The target is a DUF2007 domain-containing protein from Chloroflexota.

Target sequence: MSWTYLITAPDQLIAEMWSELLSSYGVRARVRAGDTQSFLGVSAYPCRILVDEDDVDRAQELMKSELGVEFSDEP

Starting antibody Fv, with heavy (HC) and light (LC) chains each numbered sequentially: VH: QVQLVQSGAEVKKPGASVKVSCKASGYTFKFHFTHWVRQAPGQGLEWMGWILPLYGKTNYAQKVQGRVTMTADTSTSTAYMDLRSLRSDDTAVYYCARYYFGLSLDVWGQGTTVTVSS VL: DIVMTQTPLSLSVTPGQPASISCKSSQSLLSSVGKNKLYWYLQKPGQPPQLLIYEASNRASGVPDRFSGSGSGTDFTLKISRVEAEDVGIYYCMQNLQDPLTFGQGTKVEIK

Structure prediction before any mutation:
Amino acid sequence: MSWTYLITAPDQLIAEMWSELLSSYGVRARVRAGDTQSFLGVSAYPCRILVDEDDVDRAQELMKSELGVEFSDEP
Amino acid sequence: QVQLVQSGAEVKKPGASVKVSCKASGYTFKFHFTHWVRQAPGQGLEWMGWILPLYGKTNYAQKVQGRVTMTADTSTSTAYMDLRSLRSDDTAVYYCARYYFGLSLDVWGQGTTVTVSS
Amino acid sequence: DIVMTQTPLSLSVTPGQPASISCKSSQSLLSSVGKNKLYWYLQKPGQPPQLLIYEASNRASGVPDRFSGSGSGTDFTLKISRVEAEDVGIYYCMQNLQDPLTFGQGTKVEIK
Repeated sequence: MSWTYLITAPDQLIAEMWSELLSSYGVRARVRAGDTQSFLGVSAYPCRILVDEDDVDRAQELMKSELGVEFSDEP
Repeated sequence: QVQLVQSGAEVKKPGASVKVSCKASGYTFKFHFTHWVRQAPGQGLEWMGWILPLYGKTNYAQKVQGRVTMTADTSTSTAYMDLRSLRSDDTAVYYCARYYFGLSLDVWGQGTTVTVSS
Repeated sequence: DIVMTQTPLSLSVTPGQPASISCKSSQSLLSSVGKNKLYWYLQKPGQPPQLLIYEASNRASGVPDRFSGSGSGTDFTLKISRVEAEDVGIYYCMQNLQDPLTFGQGTKVEIK
């Protein structure tokens, strides 16, 4: 198991909701704050979501089909 | 098929309360914000707030803060909007709408007419 | 609150002619990830609003290609290349960059 970056959510509430959706389909997800030094009074603090590298494609399909989240082809 | 079906029309007196229901089908209700928007007769659209059923978290428009409670029952996929201390200017059609990421408010209920009169 | 200003408020169009509706916001609607959080709705008589355009320029599913959205930041336009009888109703722009969500005043489109 290797934790791989999936997507950055615009805030913690959205990140937690997305990770709960993934977990409900058996995809383990981890939420990590984007930059801990940037938390000074910002109400919309971006959060990264990580998944197992073997689950990235399945997680992207779930996020798109359930929530309409698009993933870029660009590096 | 994604659908939101609302409860029927209500006639109320000033000072009363109204509770409008919004039953969702065809999607994972608890993982989507449900918004409430109202429209007074001949007027534009006015946002009232949202609920995220997963956590029961809400955010209300300032104009109705303190008079509104939004709730959700995830077991029945139903959102509720309870508006208290009704005034004549609360007369409106009340809509629920699903938030879908990217699309915003993409699916709306049919509307519930609430009439507040002496 | 972000104020949304639509012009014109009323539009009478000969069938088959183009129509254009402007929406201006009191501040930029560009999100931190580069999306314009601007949405266009049509409310036909007796119906709830229906989504036409999301994120300024993308047509919602099932929306005819005669509808197009453009603009960025604070200035947005909805165009109907050839107005048809079924396009009658009130058009609203809406922002969803921040709470409270706010709508323009509406533009009533009629056939003359």

All structures and effects described here are predictions from a model, and none has been tested by experiment.

## Candidate 1: HC T28->N

HC T28, in CDR-H1, forms a hydrogen bond with target E66. With asparagine in its place, predicted affinity rises, and this candidate becomes the baseline. HC N28 bonds to the same glutamate. Its amide may reach the carboxylate more comfortably, but the contacts alone do not explain the gain.

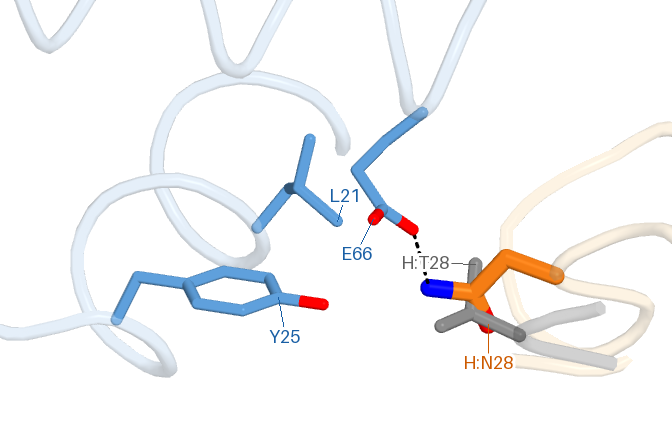
HC T28->N beside target L21, Y25 and E66, with the old side chain gray, the new one orange and target residues blue. Only one of the repeated predictions is pictured each time, with dashes for its possible hydrogen bonds; some don't hold up in repeat predictions, and the text doesn't count them.

## Candidate 2: HC F101->S

Serine replaces HC F101, a CDR-H3 residue whose ring rests against target W18 and V69. Predicted binding is much weaker. The model cannot place the antibody reliably, so no new contacts can be assigned. A small polar side chain probably leaves this hydrophobic patch uncovered.

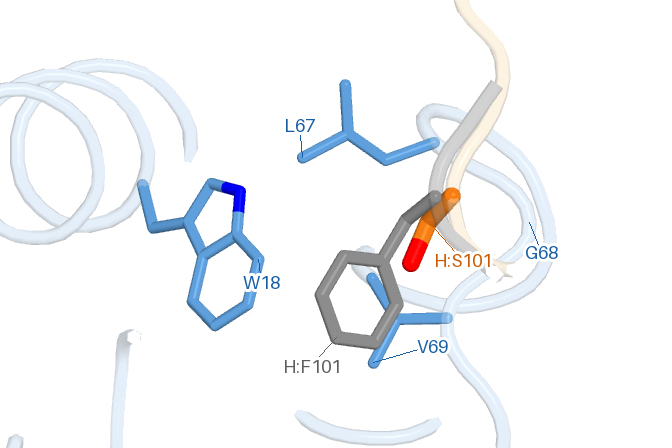
HC F101->S with target W18, L67, G68 and V69.

## Candidate 3: HC F31->Y

In CDR-H1, HC F31 lies against the helical target residues E20 and L21. Tyrosine, which adds only a hydroxyl, is predicted to be strongly deleterious. No dependable binding mode emerges. The tip of the ring may lack the room or the hydrogen-bond partner that a hydroxyl needs.

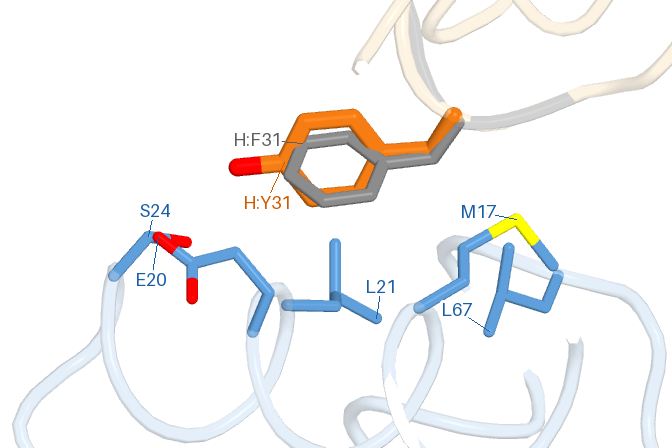
HC F31->Y, overlaid on the baseline pose, near target E20, L21 and S24.

## Candidate 4: HC F31->L

This substitution exchanges the HC F31 ring, which contacts target E20 and L21, for a branched aliphatic group. Predicted affinity falls sharply, and the geometry of the complex becomes uncertain. Hydrophobicity alone seems insufficient, perhaps because leucine lacks the reach and flat face of phenylalanine.

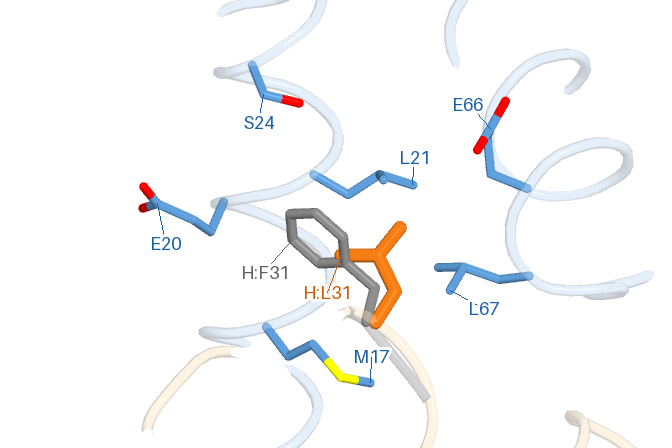
HC F31->L, overlaid on the baseline pose, near target M17, E20 and L21.

## Candidate 5: HC Y55->N

HC Y55, in CDR-H2, touches target L13 and hydrogen-bonds to the backbone of target E16. Asparagine here is computed to be highly unfavorable, and the model finds no convincing complex. An amide can form hydrogen bonds, but this one is probably too short to stand in for either the ring or its hydroxyl.

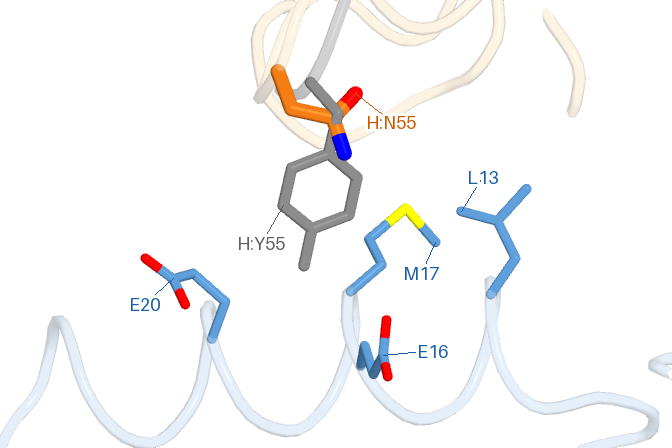
HC Y55->N with target L13, E16, M17 and E20.

## Candidate 6: HC L54->Q

Glutamine takes the place of HC L54, a CDR-H2 residue nestled against target M17 and E20. Predicted binding is far weaker, with no well-defined orientation on the target. Leucine likely suits the methionine and the aliphatic stem of the glutamate, whereas an amide would be costly to withdraw from water.

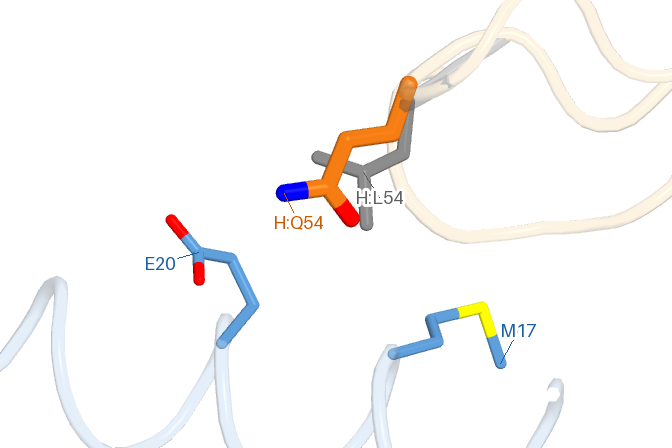
HC L54->Q, overlaid on the baseline pose, near target M17 and E20.

## Candidate 7: HC F31->W

Tryptophan enlarges the aromatic surface that HC F31 presents to target E20 and L21. The result is a large fall in predicted affinity. The modelled arrangement is too uncertain to interpret, but the indole plausibly overfills a space suited to a phenyl ring.

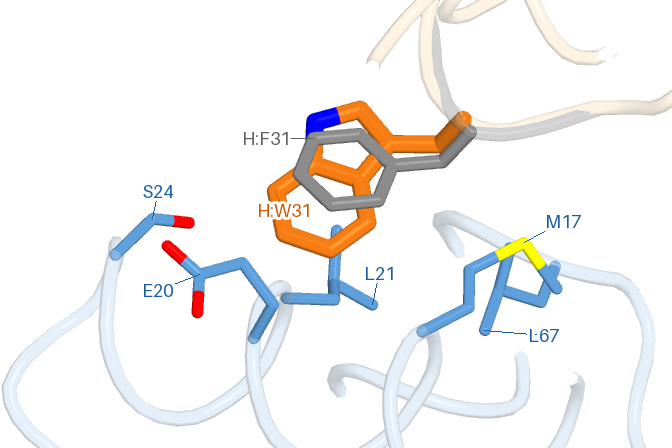
HC F31->W, overlaid on the baseline pose, near target E20, L21 and L67.

## Candidate 8: HC L54->K

Lysine introduces a positive charge where HC L54 meets target M17 and E20. The substitution is predicted to be severely deleterious and yields no trustworthy structure of the complex. A salt bridge to the glutamate is conceivable, but it may not repay the cost of holding a charge beside the methionine.

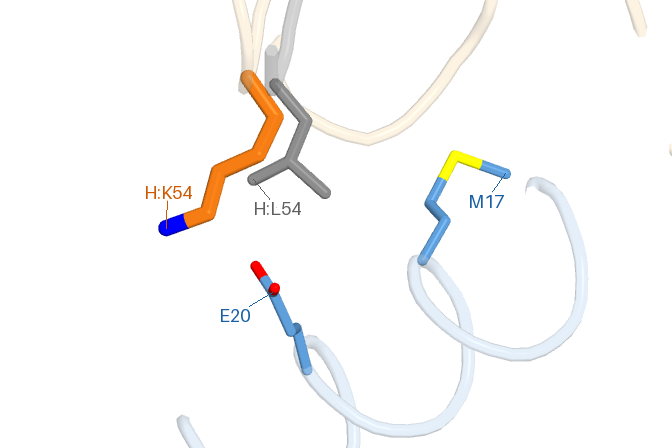
HC L54->K with target M17 and E20.

## Candidate 9: HC L54->W

Here a bulky aromatic group replaces HC L54 at its contact with target M17 and E20. Predicted affinity falls steeply, and the antibody's placement is unresolved. Together with glutamine and lysine, this suggests that the position needs a side chain that is compact as well as nonpolar.

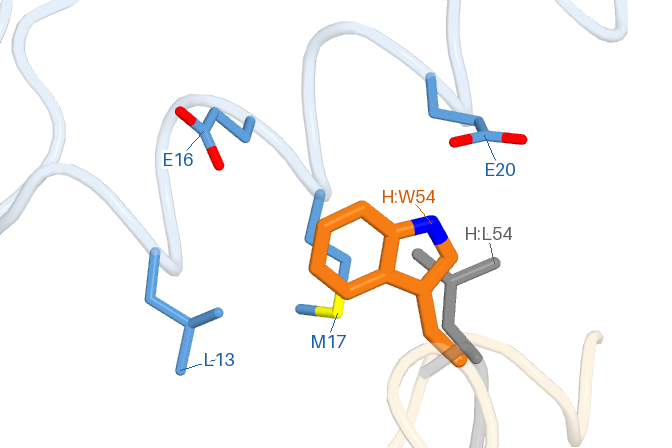
HC L54->W with target L13, E16, M17 and E20.

## Candidate 10: HC Y55->A

HC Y55, which leans on target L13 and bonds to the target E16 backbone, is cut back to a methyl group. Predicted binding is much weaker, and the model settles on no reliable fit. Alanine presumably supplies neither the nonpolar cover nor the polar contact.

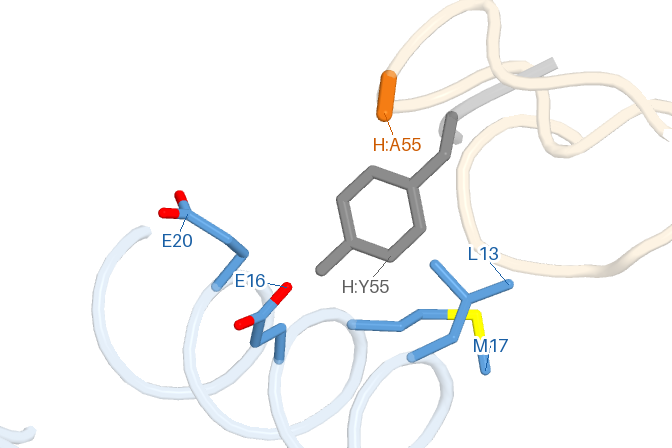
HC Y55->A with target L13, E16, M17 and E20.

## Candidate 11: HC F31->E

Glutamate puts a carboxylate where HC F31 touches target E20 and L21. This is computed to be very unfavorable, leaving the binding mode in doubt. Repulsion from target E20 may contribute, although the large losses with uncharged replacements point to the fit of the phenyl ring as the main requirement.

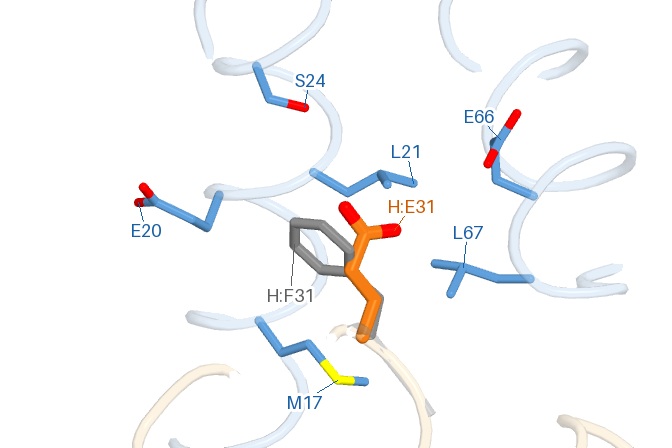
HC F31->E, overlaid on the baseline pose, near target E20, L21 and E66.

## Candidate 12: HC H32->L

HC H32, in CDR-H1, hydrogen-bonds to the backbone of target E66 and sits against target L67. With leucine, predicted affinity falls a long way, and no credible complex is found. Leucine offers nonpolar surface but no polar group, so loss of the hydrogen bond is a likely cause.

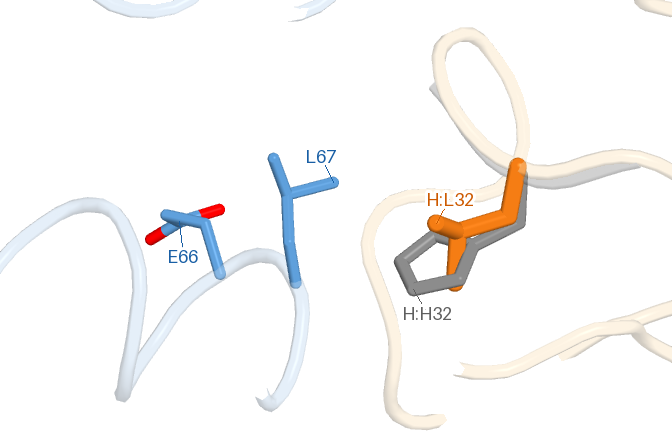
HC H32->L, overlaid on the baseline pose, near target E66 and L67.

## Candidate 13: HC H32->N

A smaller polar residue replaces HC H32, the partner of the target E66 backbone and of target L67. The substitution is predicted to be beneficial and joins HC T28->N in the baseline.

HC N32 keeps the backbone bond and gives up the contact with target L67, which suggests that the bond matters more. The rest of the interface also shifts. HC Y100 trades its hydrogen bond to the target backbone at G68 for one at S65 and now touches target E66, while HC F101 reaches target I14. HC L52 parts from target L13, and HC Y55 loses its bond to the target E16 backbone. Some of the gain may come from this rearrangement.

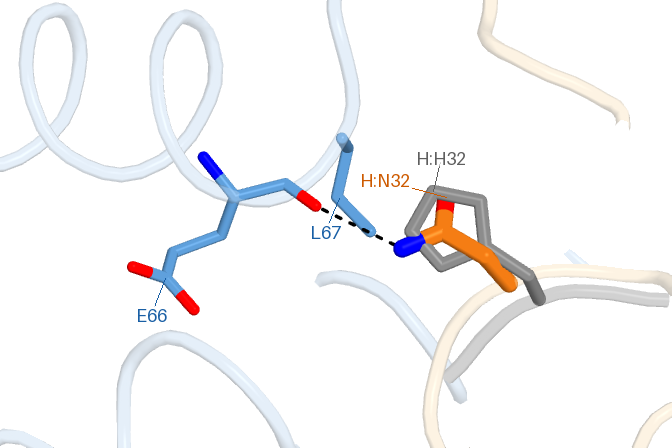
HC H32->N with target E66 and L67.

## Candidate 14: HC Y55->D

In the current baseline, HC Y55 covers target L13 and M17 and hydrogen-bonds to target E20. Aspartate makes predicted binding far weaker, and its contacts cannot be established. It removes both ring and hydroxyl, and its charge is probably unwelcome near target E16 and E20.

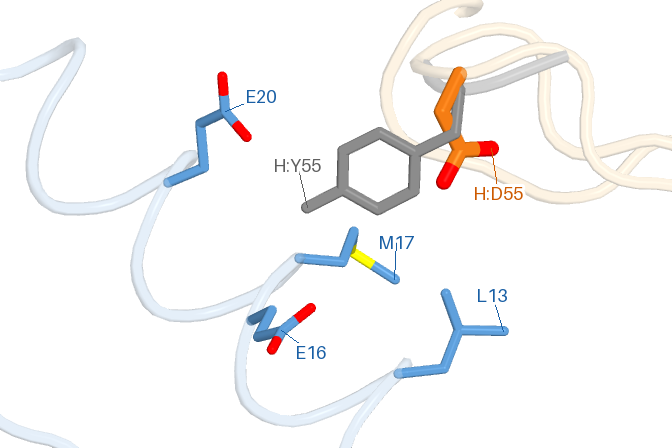
HC Y55->D, overlaid on the baseline pose, near target L13, E16, M17 and E20.

## Candidate 15: HC Y55->F

Phenylalanine retains the ring that HC Y55 lays against target L13 and M17, but omits the hydroxyl that bonds to target E20. The change is computed to be strongly unfavorable.

HC F55 touches target L13, E16 and M17 without a hydrogen bond. HC F101 loses contact with target I14 and M17, and LC Y54 loses a bond to target E70. Meanwhile, HC L52 regains target L13 and HC Y100 bonds to the target G68 backbone again. Since the ring stays engaged, the hydroxyl appears important, perhaps in setting how the antibody sits on the helix.

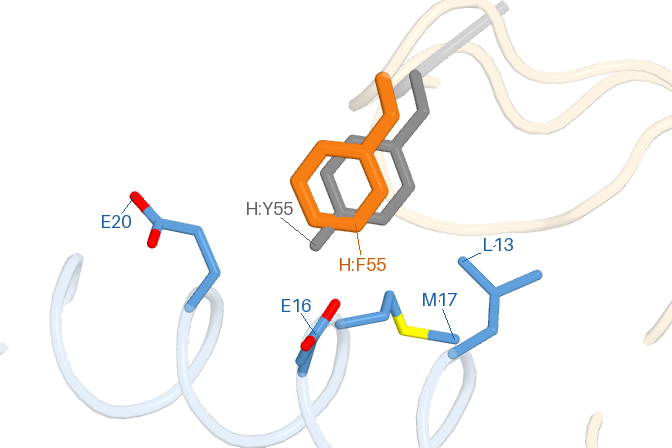
HC Y55->F with target L13, E16, M17 and E20.

## Candidate 16: HC Y55->N

Asparagine now replaces HC Y55 in the HC T28->N/H32->N background, where the tyrosine contacts target L13 and M17 and bonds to target E20. Predicted affinity again falls sharply.

HC N55 makes no lasting contact with the target. As with phenylalanine, HC F101 withdraws from target I14 and M17, LC Y54 releases target E70, and HC Y100 recovers its bond to the target G68 backbone. A polar group seems useful here only on a side chain long enough to deliver it.

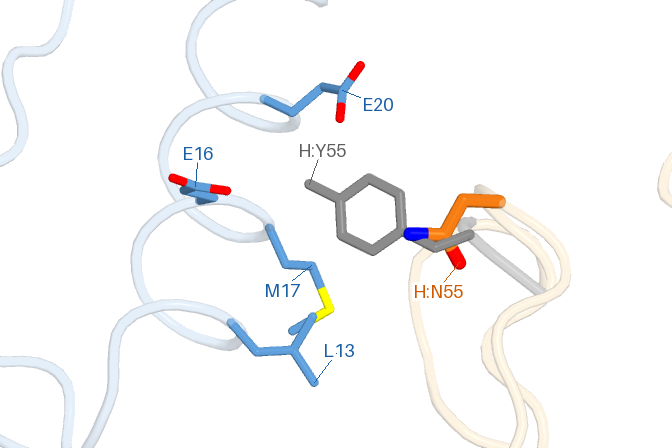
HC Y55->N beside target L13, E16, M17 and E20.

## Candidate 17: HC Y100->L

HC Y100, in CDR-H3, hydrogen-bonds to the backbone of target S65 and lies along target E66, L67 and G68. With leucine, predicted binding is stronger, and the substitution is kept.

HC L100 touches only target L67 and G68. Nearby, HC G102 gains a backbone-to-backbone hydrogen bond with target G68, and HC Y55 bonds to the target E16 backbone once more. The smaller side chain may let the two main chains approach each other. The bond between LC Y54 and target E70 is lost, so it appears dispensable.

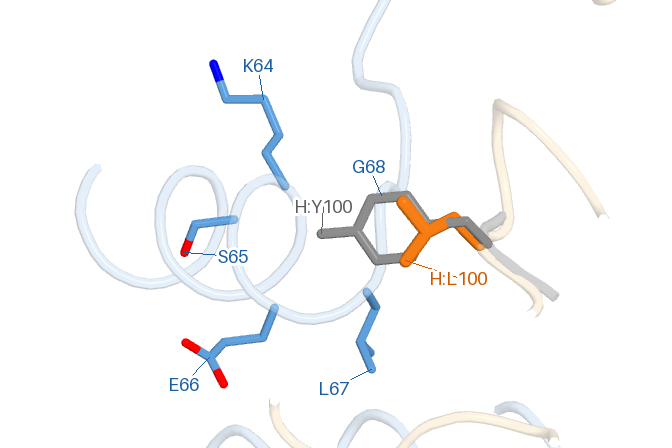
HC Y100->L with target K64, S65, E66, L67 and G68.

## What the predictions favor

The best design in the series carries HC T28->N/H32->N/Y100->L. Its predicted binding is much stronger than that of the starting antibody, and its interface is modelled with confidence.

Final sequence: VH: QVQLVQSGAEVKKPGASVKVSCKASGYNFKFNFTHWVRQAPGQGLEWMGWILPLYGKTNYAQKVQGRVTMTADTSTSTAYMDLRSLRSDDTAVYYCARYLFGLSLDVWGQGTTVTVSS VL: DIVMTQTPLSLSVTPGQPASISCKSSQSLLSSVGKNKLYWYLQKPGQPPQLLIYEASNRASGVPDRFSGSGSGTDFTLKISRVEAEDVGIYYCMQNLQDPLTFGQGTKVEIK

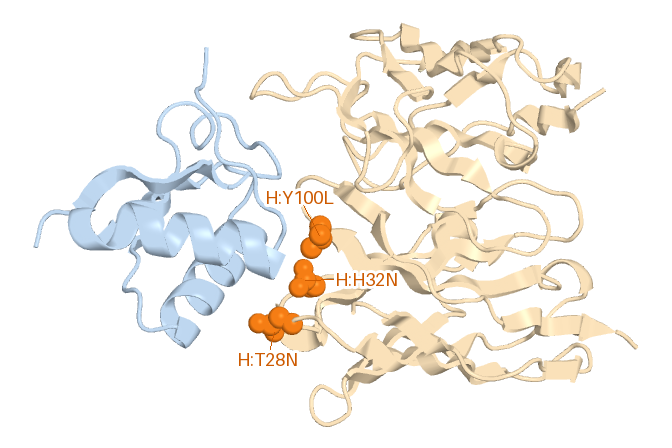
The whole final complex, with the target pale blue, the antibody pale orange and the side chains of HC T28->N/H32->N/Y100->L as orange spheres.

The predictions favor a heavy-chain interface built on closely fitted nonpolar side chains. Phenylalanine at HC 31 meets target E20 and L21, and leucine at HC 54 meets target M17 and E20. Phenylalanine at HC 101 spans target I14, M17, W18, L67 and V69. HC 55 calls for tyrosine, with a ring to cover target L13 and M17 and a hydroxyl to bond to the helix. HC F33, L52 and K57 also touch this helix, but their preferences are untested.

Along target E66 to G68, the model prefers modest side chains and hydrogen bonds. Asparagines at HC 28 and 32 engage target E66, leucine suits HC 100, and the backbones of HC F101 and G102 pair with those of target L67 and G68. LC E55 remains close to the like-charged target E70, a possible liability that no candidate examines.

The predictions argue against resizing HC F31 or L54 or making either polar, shrinking HC F101 to a small polar residue, removing the hydrogen-bonding group at HC 32, and taking the ring or the hydroxyl from HC Y55.